# Editing a Helical Minibinder for a Copper(I)-Binding Protein

A histidine in the company of several methionines marks the site on our target, the copper(I)-binding protein from Alphaproteobacteria. The surface around it consists mostly of strands and also carries arginines and lysines.

The target sequence is: MSLKSTLLAALAVTALGLPALAQDIDVMDAYARSASPMAKTGAAFMLINNTGDADDRLIEARSPMGKLVQLHTHIQNAEGVMKMTHVEEGFVVPAGETLVLQRGGNHVMFMGLDKGFEMGDTVPLTLVFEKSGEITLDVPVDPTRKPKEGHGKMHGSGN

The starting design, a minibinder of 82 residues, is: PPFPDELYDLSMALEARLKQSGFSPEEQERFARIRTRYFRRYAEAGPEERRRVMRAFVRSLSPEAREVLREPLEALLREVER

Structure prediction before any mutation:
């Protein structure tokens, strides 16, 4: 009962000057890598926290840095073989939860780079969410990062 | 993945190039199987054998796959020769 009333009231309040509510999506601990300065592909990894009351969905990633930017994951088949797969439906970001994009899992894939990502560079990236719209960030390149290094440090706790 | 960190990004580059080049799903699966086998051998090999393992990986690919993947395969061999 109260949830339905809250949704109706929220819709009514956003008529003017407030259609851009505070972001429910918080992108944290983002970094990018490529295999070498001459690589034609790269990837970005991050934590995506949804502080809202409703599920959202990351449906698209865009960047001027590559000819094609897609949401990918790794799937292991019954024989133990890992395959990188385009996830056309995107990634659900459940209400109150953090979606993890990490090596060996979900990630943003850059293809058709003119040059690889180098330490000290930043990668302009736009993430498109079904409900929250676009979030634009400059992703630092850090080829030294590993999944475990980003896992236990949340920006909210110390930086 | 059981791959060393230095090969992980290169593995993604190889897969991306193969997908964009119109290879059939069956050919992509065969590539993934071969890559997985040789990258495991690389991870288990000592330093003096790693170059040999990666050259065997490249030779195990079809001529068509080697041509399509030429650039990232050359990068792979440069990485293992360091």
């Amino acid at each position: 009962m109260s949830l339905k009333s809250t949704l109706l009231a929220a819709l009514a309040v956003t008529a003017l000057g407030l259609p851009a509510l505070a972001q429910d999506i918080d992108v944290m601990d983002a970094y990018a890598r490529s295999a070498s300065p001459m690589a034609k592909t790269g990837a970005a990894f991050m934590l995506i926290n949804n502080t809202g009351d409703a599920d959202d969905r990351l449906i698209e990633a865009r960047s001027p840095m590559g000819k094609l930017v897609q949401l990918h994951t790794h799937i292991q088949n019954a024989e133990g073989v890992m395959k990188m797969t385009h996830v056309e439906e995107g990634f659900v970001v459940p209400a109150g939860e953090t979606l993890v994009l990490q090596r060996g899992g979900n990630h943003v894939m850059f293809m058709g780079l003119d040059k690889g990502f180098e330490m000290g560079d930043t990668v302009p990236l736009t993430l498109v969410f079904e409900k929250s719209g676009e979030i634009t960030l400059d992703v630092p390149v850090d080829p030294t990062r590993k999944p475990k290094e980003g896992h236990g440090k949340m920006h909210g706790s110390g930086n | 993945p059981p791959f060393p960190d230095e090969l992980y990004d290169l593995s993604m580059a190889l897969e991306a190039r193969l997908k964009q080049s119109g290879f059939s799903p069956e050919e992509q699966e065969r590539f993934a199987r071969i890559r997985t086998r040789y990258f495991r051998r690389y991870a288990e090999a000592g330093p003096e054998e790693r170059r040999r393992v990666m050259r065997a990986f490249v030779r195990s690919l079809s001529p068509e796959a080697r041509e399509v993947l030429r650039e990232p395969l050359e990068a792979l061999l440069r990485e293992v020769e360091r």

All structures and binding effects described here are model predictions, and none is an experimental finding. Each round applies a set of binder edits to the parent, the best design so far.

## Round 1: Leu10 to Pro, Glu15 to Val, Arg33 to Ala

As a variant of the parent, this design is a weaker predicted binder, and it is dropped. In the parent, Leu10 rests on target Ala35, while Glu15 lies against target Lys83 and Met84 and hydrogen-bonds to the Met84 backbone. Binder Arg33, in helix 2, forms a salt bridge with target Glu79. The variant has no reliable placement. Proline may distort helix 1, but any of the edits could contribute.

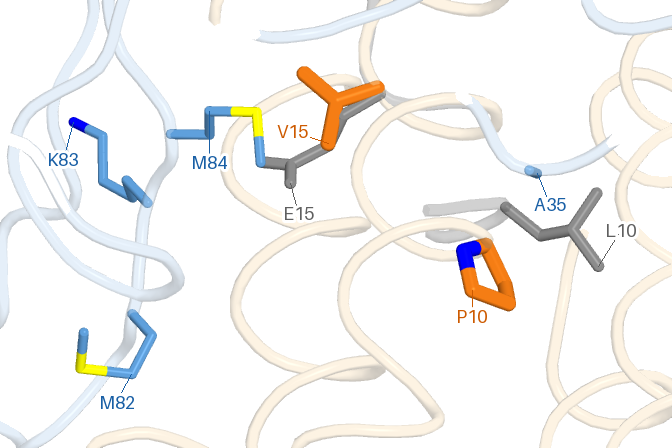
Glu15 to Val and Leu10 to Pro, with old side chains gray, new ones orange, and target Ala35, Lys83 and Met84 blue. Throughout, dashed lines are the polar contacts of just the one model drawn; the text goes by what most predictions agree on, which may be fewer bonds.

## Round 2: Asp9 to Val, Glu15 to Tyr

Should the binder carry these edits, its predicted affinity will fall sharply. Asp9, in helix 1, lies along target Arg33, Ser34 and Ala35 and pairs its charge with that arginine. Valine cannot do so, and tyrosine adds bulk at position 15. With no trustworthy model of the complex, both explanations remain inferences. The parent stays.

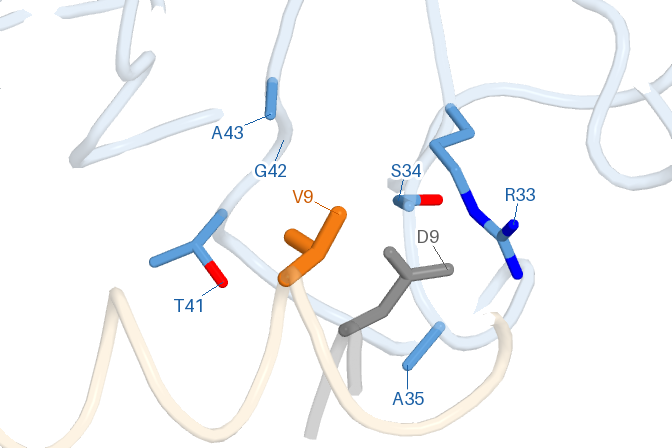
Asp9 to Val, with target Arg33, Ser34 and Ala35.

## Round 3: Asp9 to Asn, Glu71 to Trp

With these edits, the modelled hold on the target loosens greatly, and neither is kept. Asparagine preserves the shape of Asp9 but lacks the charge that complements target Arg33. In helix 4, a bulky ring replaces the glutamate beside target Lys40. Losing acids next to basic residues is a plausible cause, although the new contacts are uncertain.

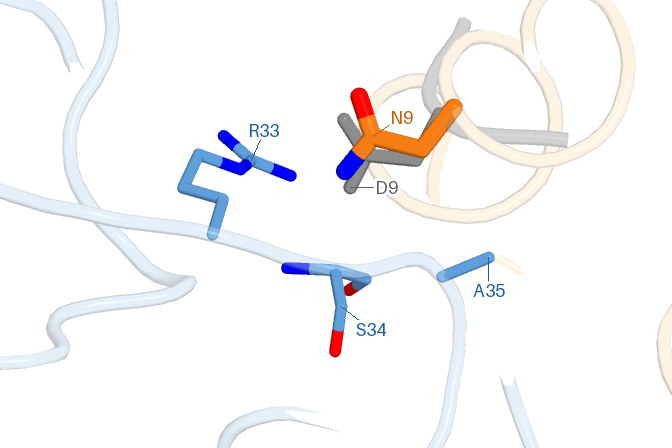
Asp9 to Asn, overlaid on the parent's pose, with target Arg33, Ser34 and Ala35.

## Round 4: Met12 to Leu, Ala75 to Asp

This pair yields a binder predicted to grip the target more firmly than the parent. Met12, in helix 1, reaches target Ala43, His74, Met84, His107 and Met109, whereas the shorter leucine keeps only Met109. In helix 4, Asp75 hydrogen-bonds to target Ser36, where alanine had no lasting contact. Binder Asp9 gains a salt bridge to target Arg103, while binder Asp5 loses one to target Lys146.

The gain may come from the new polar contacts or from an easier fit of leucine. Both edits pass into the new parent.

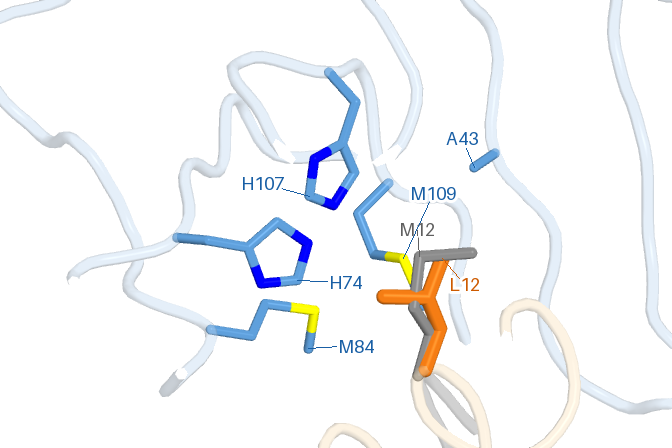
Met12 to Leu, with target His74, Met84, His107 and Met109.

## Round 5: Tyr8 to Lys, Glu71 to Trp

The prediction for this pair is a large loss in affinity, so the parent stands. Tyr8, in helix 1, sets its ring against target Phe45, His74, Arg103 and Gly104, and hydrogen-bonds to His74 and the Gly104 backbone. Glu71 only grazes target Met38. No dependable complex emerges, perhaps because lysine removes the ring and brings positive charge near an arginine.

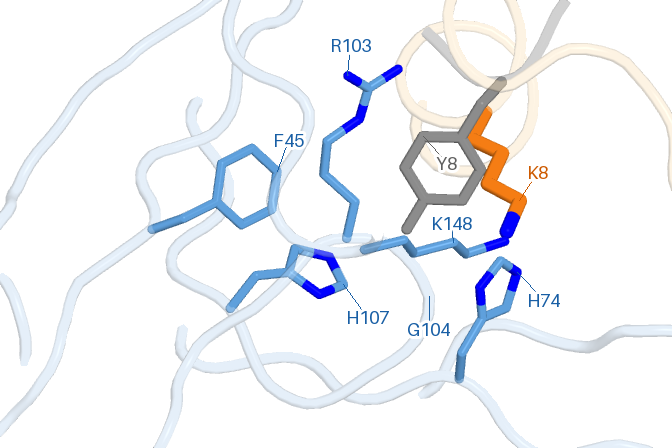
Tyr8 to Lys, with target Phe45, His74, Arg103 and Gly104.

## Round 6: Asp5 to Gly, Leu12 to Thr

Once these edits are introduced, the binder becomes far weaker in the model, and they are discarded. Asp5, in helix 1, holds target Arg103 through a salt bridge and a backbone hydrogen bond, and Leu12 meets target Met109. The variant's position is unresolved. Glycine removes the charge, threonine offers less nonpolar surface, and both may weaken the helix.

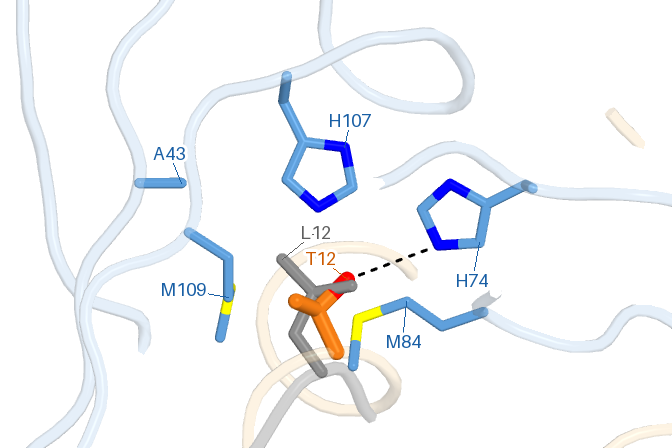
Leu12 to Thr, with target His74, Met84, His107 and Met109.

## Round 7: Asp5 to Leu, Ala16 to Leu

This variant of the parent is a much weaker predicted binder and is set aside. Leucine cannot replace the salt bridge from Asp5 to target Arg103. Further along helix 1, Ala16 already touches target Met111, so a larger side chain may crowd it. The model offers no firm arrangement in which to check this.

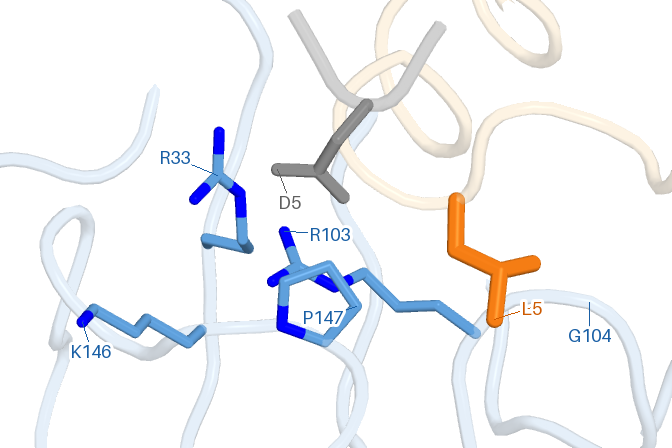
Asp5 to Leu, with target Arg33, Arg103 and Lys146.

## Round 8: Glu15 to Gly, Glu71 to Tyr

Should the binder carry this pair, its computed affinity will drop steeply. Glycine strips away the side chain that lies against target Lys83 and Met84, and it makes helices more flexible. Tyrosine replaces a glutamate that merely brushes target Met38. The bound geometry is too uncertain to separate these effects, and the parent is retained.

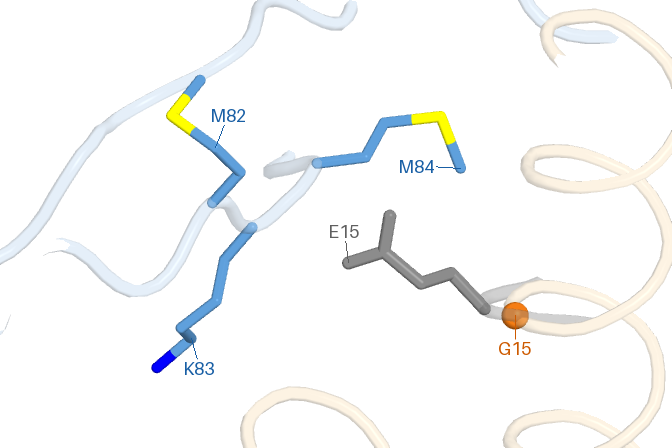
Glu15 to Gly, with target Met82, Lys83 and Met84.

## Round 9: Tyr8 to Phe, Asp9 to Ala, Asp75 to Thr

With these edits, the predicted hold loosens markedly, and none goes forward. Phenylalanine keeps the ring of Tyr8 but lacks its hydrogen-bonding hydroxyl. Alanine cannot bridge to target Arg33 and Arg103, and threonine alters the partner of target Ser36. No convincing pose results, plausibly because several polar contacts are disturbed together.

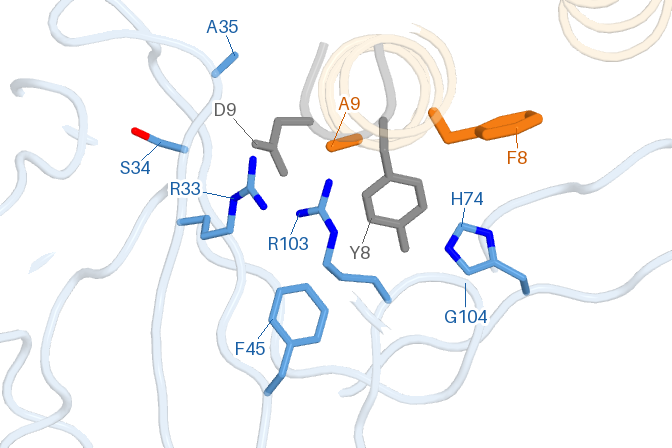
Tyr8 to Phe and Asp9 to Ala, overlaid on the parent's pose, with target Arg33, Phe45, His74 and Arg103.

## Round 10: Tyr8 to Gln, Ala13 to His, Lys19 to Val

These helix 1 edits yield a binder expected to grip far less firmly than the parent, which remains in place. Where Ala13 skims target Thr41, histidine hydrogen-bonds to it and meets target Ala35 and Ala39. However, Gln8 retains only glancing contact with target Arg103 and Gly104, and Val19 gives up the lysine's bond to the target Met84 backbone. The new contacts apparently cannot repay such losses.

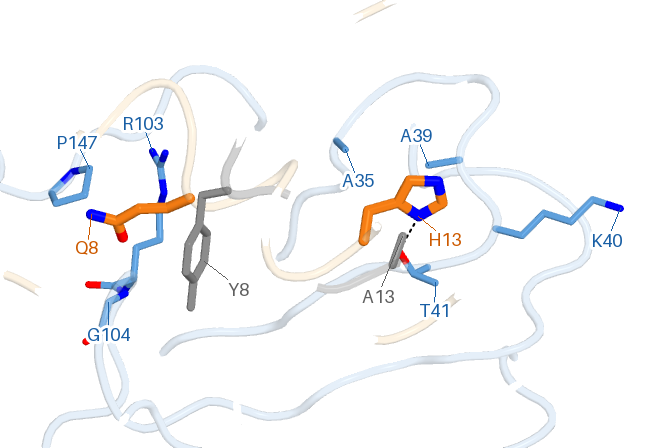
Tyr8 to Gln and Ala13 to His, with target Ala35, Thr41, Arg103 and Gly104.

## Round 11: Phe3 to Leu, Asp5 to Glu, Glu15 to Arg

The model points to a large loss in affinity here, and the edits are dropped. Phe3, in the opening loop, lightly touches target Met82. Glutamate keeps the charge of Asp5 but changes its reach toward target Arg103, while Arg15 may be repelled by target Lys83. Without a settled pose, the cause stays open.

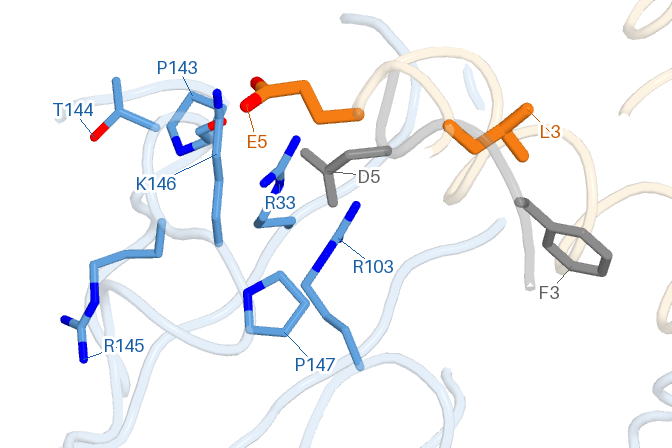
Asp5 to Glu and Phe3 to Leu, overlaid on the parent's pose, with target Arg33, Arg103 and Lys146.

## Round 12: Ala13 to Leu, Ala16 to Gly

Once this pair is introduced, the design becomes a far weaker predicted binder, so the parent is kept. Leu13 extends alanine's faint contact into packing against target Ala35, Ala39 and Thr41, but binder Leu10 loses touch with Ala35. Gly16 lacks the methyl group that rested on target Met111 and only skims the nearby methionines. Crowding at 13 or a slacker helix at 16 could be responsible.

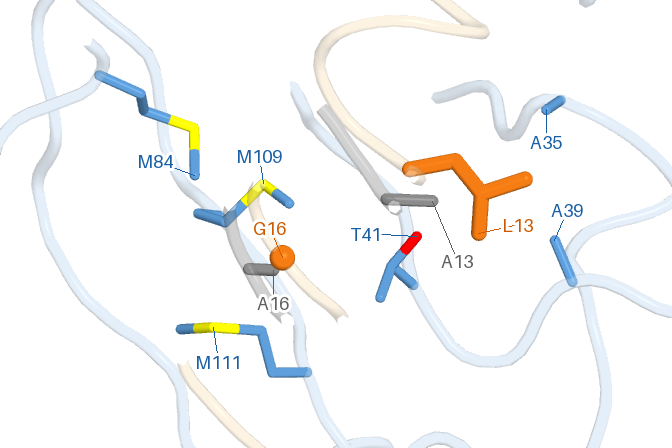
Ala16 to Gly and Ala13 to Leu, with target Ala35, Thr41, Met109 and Met111.

## Round 13: Gln20 to Asp, Arg35 to Leu

As a variant of the parent, this design is predicted to bind about equally well. Position 20, in helix 1, loses its contact with target Met111, and position 35, in helix 2, loses its hydrogen bond to the target Met82 backbone. Binder Leu12 meanwhile picks up target Met84. The lost contacts seem either dispensable or compensated. The parent is unchanged.

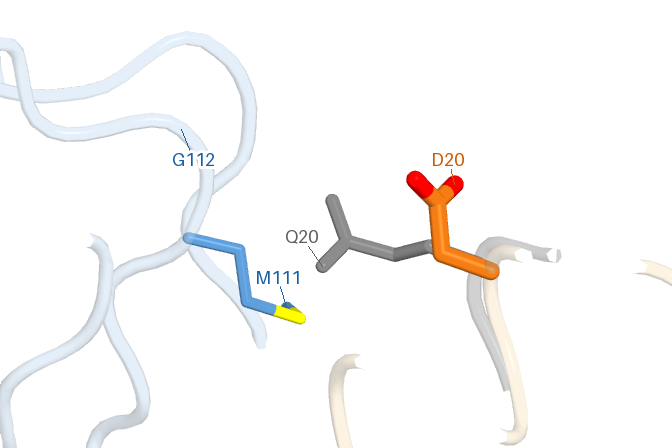
Gln20 to Asp, with target Met111 and Gly112.

## Round 14: Phe3 to Asn, Asp5 to Leu

Should the binder carry these edits, its modelled affinity will fall a long way, and they are not adopted. The variant cannot be placed with confidence. Phe3 has only marginal contact with target Met82, so the missing salt bridge to target Arg103 is the likelier cause. Round 7 shares the Asp5 edit, although neither round tests it alone.

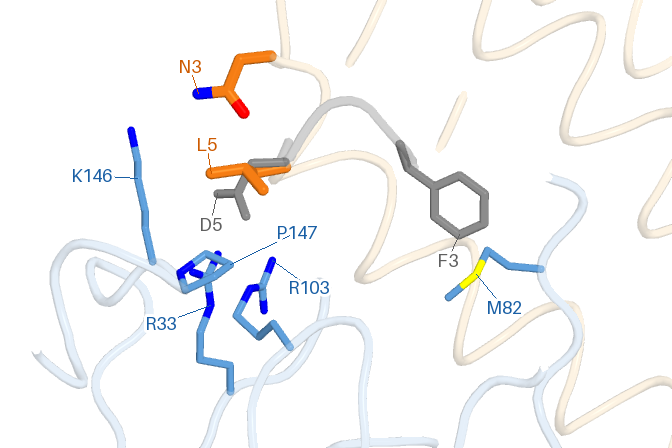
Asp5 to Leu and Phe3 to Asn, overlaid on the parent's pose, with target Met82, Arg103 and Lys146.

## Round 15: Leu18 to Ile, Lys19 to Leu

With these helix 1 edits, the predicted hold on the target tightens. Lys19 lies on target Met84 and bonds to its backbone, whereas leucine settles against target His72 and Thr85. Position 18 makes no lasting target contact before or after. Binder Glu15 gains a hydrogen bond to target His74 as binder Tyr8 loses its own, and binder Asp5 loses its backbone bond to target Arg103.

Nonpolar packing at 19 may explain the gain, though Ile18 could act within the binder. Both edits enter the parent.

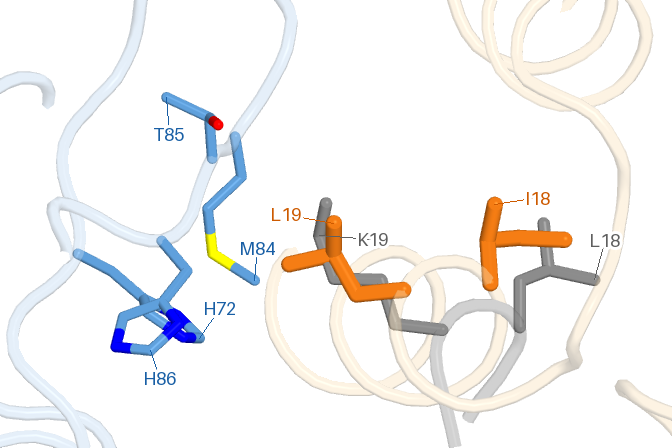
Lys19 to Leu and Leu18 to Ile, with target His72, Met84 and Thr85.

## Round 16: Glu15 to Phe, Arg40 to Lys, Glu71 to Asp

These edits yield a binder computed to grip less firmly than the parent, and they are left behind. Phe15 lies against target Lys83 and Met84 but cannot make glutamate's hydrogen bonds to target His74 and the Met84 backbone. Lys40, in helix 2, and Asp71 lose contacts that were already faint, and binder Arg35 loses its bond to target Met82. Packing alone seems a poor substitute for these hydrogen bonds.

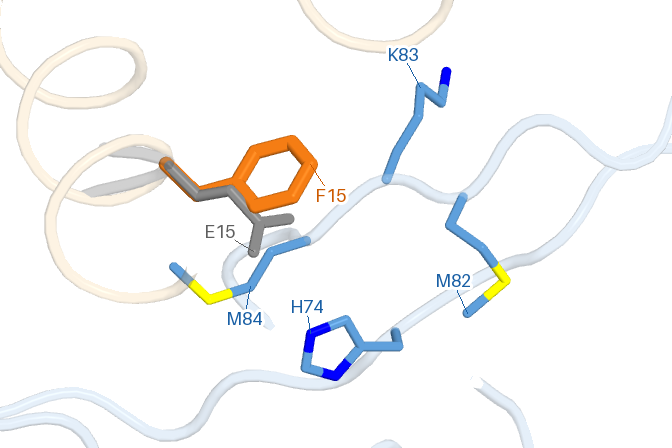
Glu15 to Phe, with target His74, Lys83 and Met84.

## Round 17: Leu12 to Phe, Glu15 to Gln

The prediction for these edits is a heavy loss in affinity, and the parent stays. Phe12 reaches beyond target Met109 to Ala43, Phe45, His74, Met84 and His107. Gln15 keeps the hydrogen bond to target His74 but lacks the one to the Met84 backbone. The contacts do not readily explain so large a loss, although the rigid ring may be too bulky.

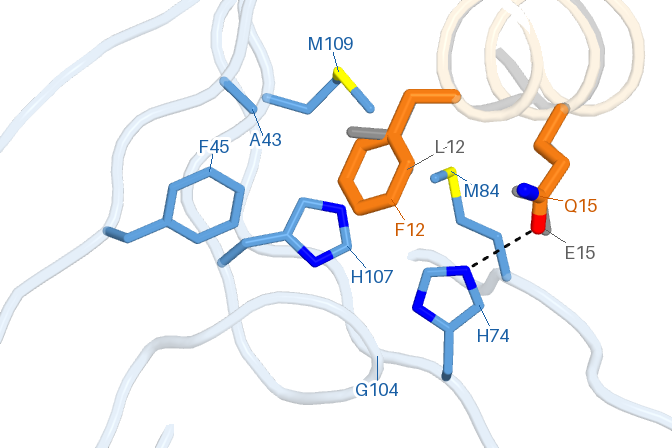
Leu12 to Phe and Glu15 to Gln, with target Phe45, His74, Met84, His107 and Met109.

## Round 18: Leu10 to Asn, Glu15 to Gln, Glu49 to Gly

Once these edits are introduced, the design becomes a tighter predicted binder, and all are kept. Asn10 only brushes target Ala35, where leucine packed, and position 49, in helix 3, stays out of the interface. Gln15 retains the packing and backbone bond to target Met84 but releases target His74, which again bonds to binder Tyr8. Binder Asp5 and Asp75 recover hydrogen bonds to target Arg103 and Ser36, respectively.

These restored bonds may underlie the gain, which cannot be assigned to one edit. Because Gln15 is tolerated here, Phe12 becomes the likelier liability in round 17.

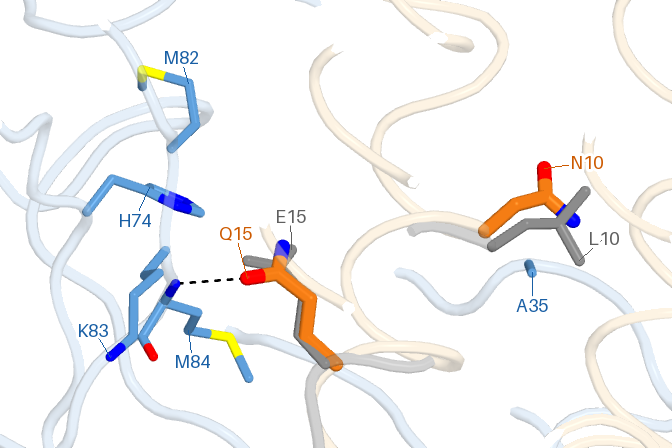
Glu15 to Gln and Leu10 to Asn, with target Ala35, His74 and Met84.

## The resulting design

The best design is that of round 18: PPFPDELYDNSLALQARILQSGFSPEEQERFARIRTRYFRRYAEAGPEGRRRVMRAFVRSLSPEAREVLREPLEDLLREVER

It carries Leu10 to Asn, Met12 to Leu, Glu15 to Gln, Leu18 to Ile, Lys19 to Leu, Glu49 to Gly and Ala75 to Asp. It is predicted to bind far better than the start, with a confidently modelled interface.

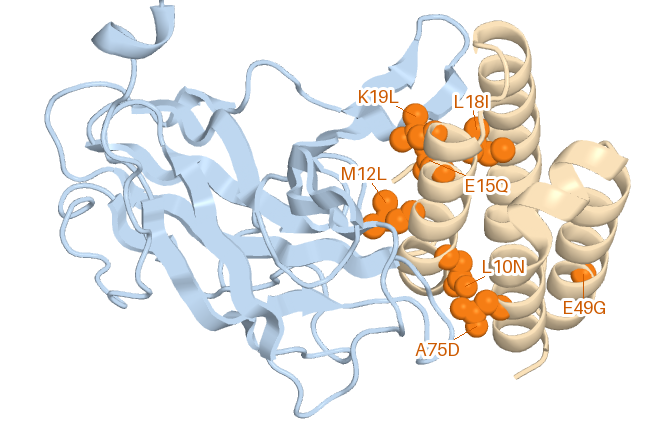
The final complex, with the target pale blue, the binder pale orange, and side chains that differ from the start as orange spheres.

## What this target wants from a binder

The predictions favor an interface carried by helix 1, although preferences at single positions are inferred from grouped edits. Aspartates at 5 and 9 complement target Arg103, and Asp9 also pairs with target Arg33. Tyrosine at 8 supplies both a ring and hydrogen bonding around target Phe45, His74 and Gly104. Leucine suits position 12, beside target His107 and Met109, and is also favored at 19 alongside Ile18. Glutamine or glutamate at 15 preserves the bond to the target Met84 backbone, and alanine suits 13 and 16.

In support, binder Arg35, Thr36 and Arg40 in helix 2 bond to the target backbone at Met82 or Gly80, and binder Asp75 reaches target Ser36.

The predictions disfavor replacing Asp5, Tyr8 or Asp9, placing glycine or proline in helix 1, and adding rings at 12 or 15 or bulk at 13 or 16. A side chain that touches more of this target does not necessarily give a better predicted binder.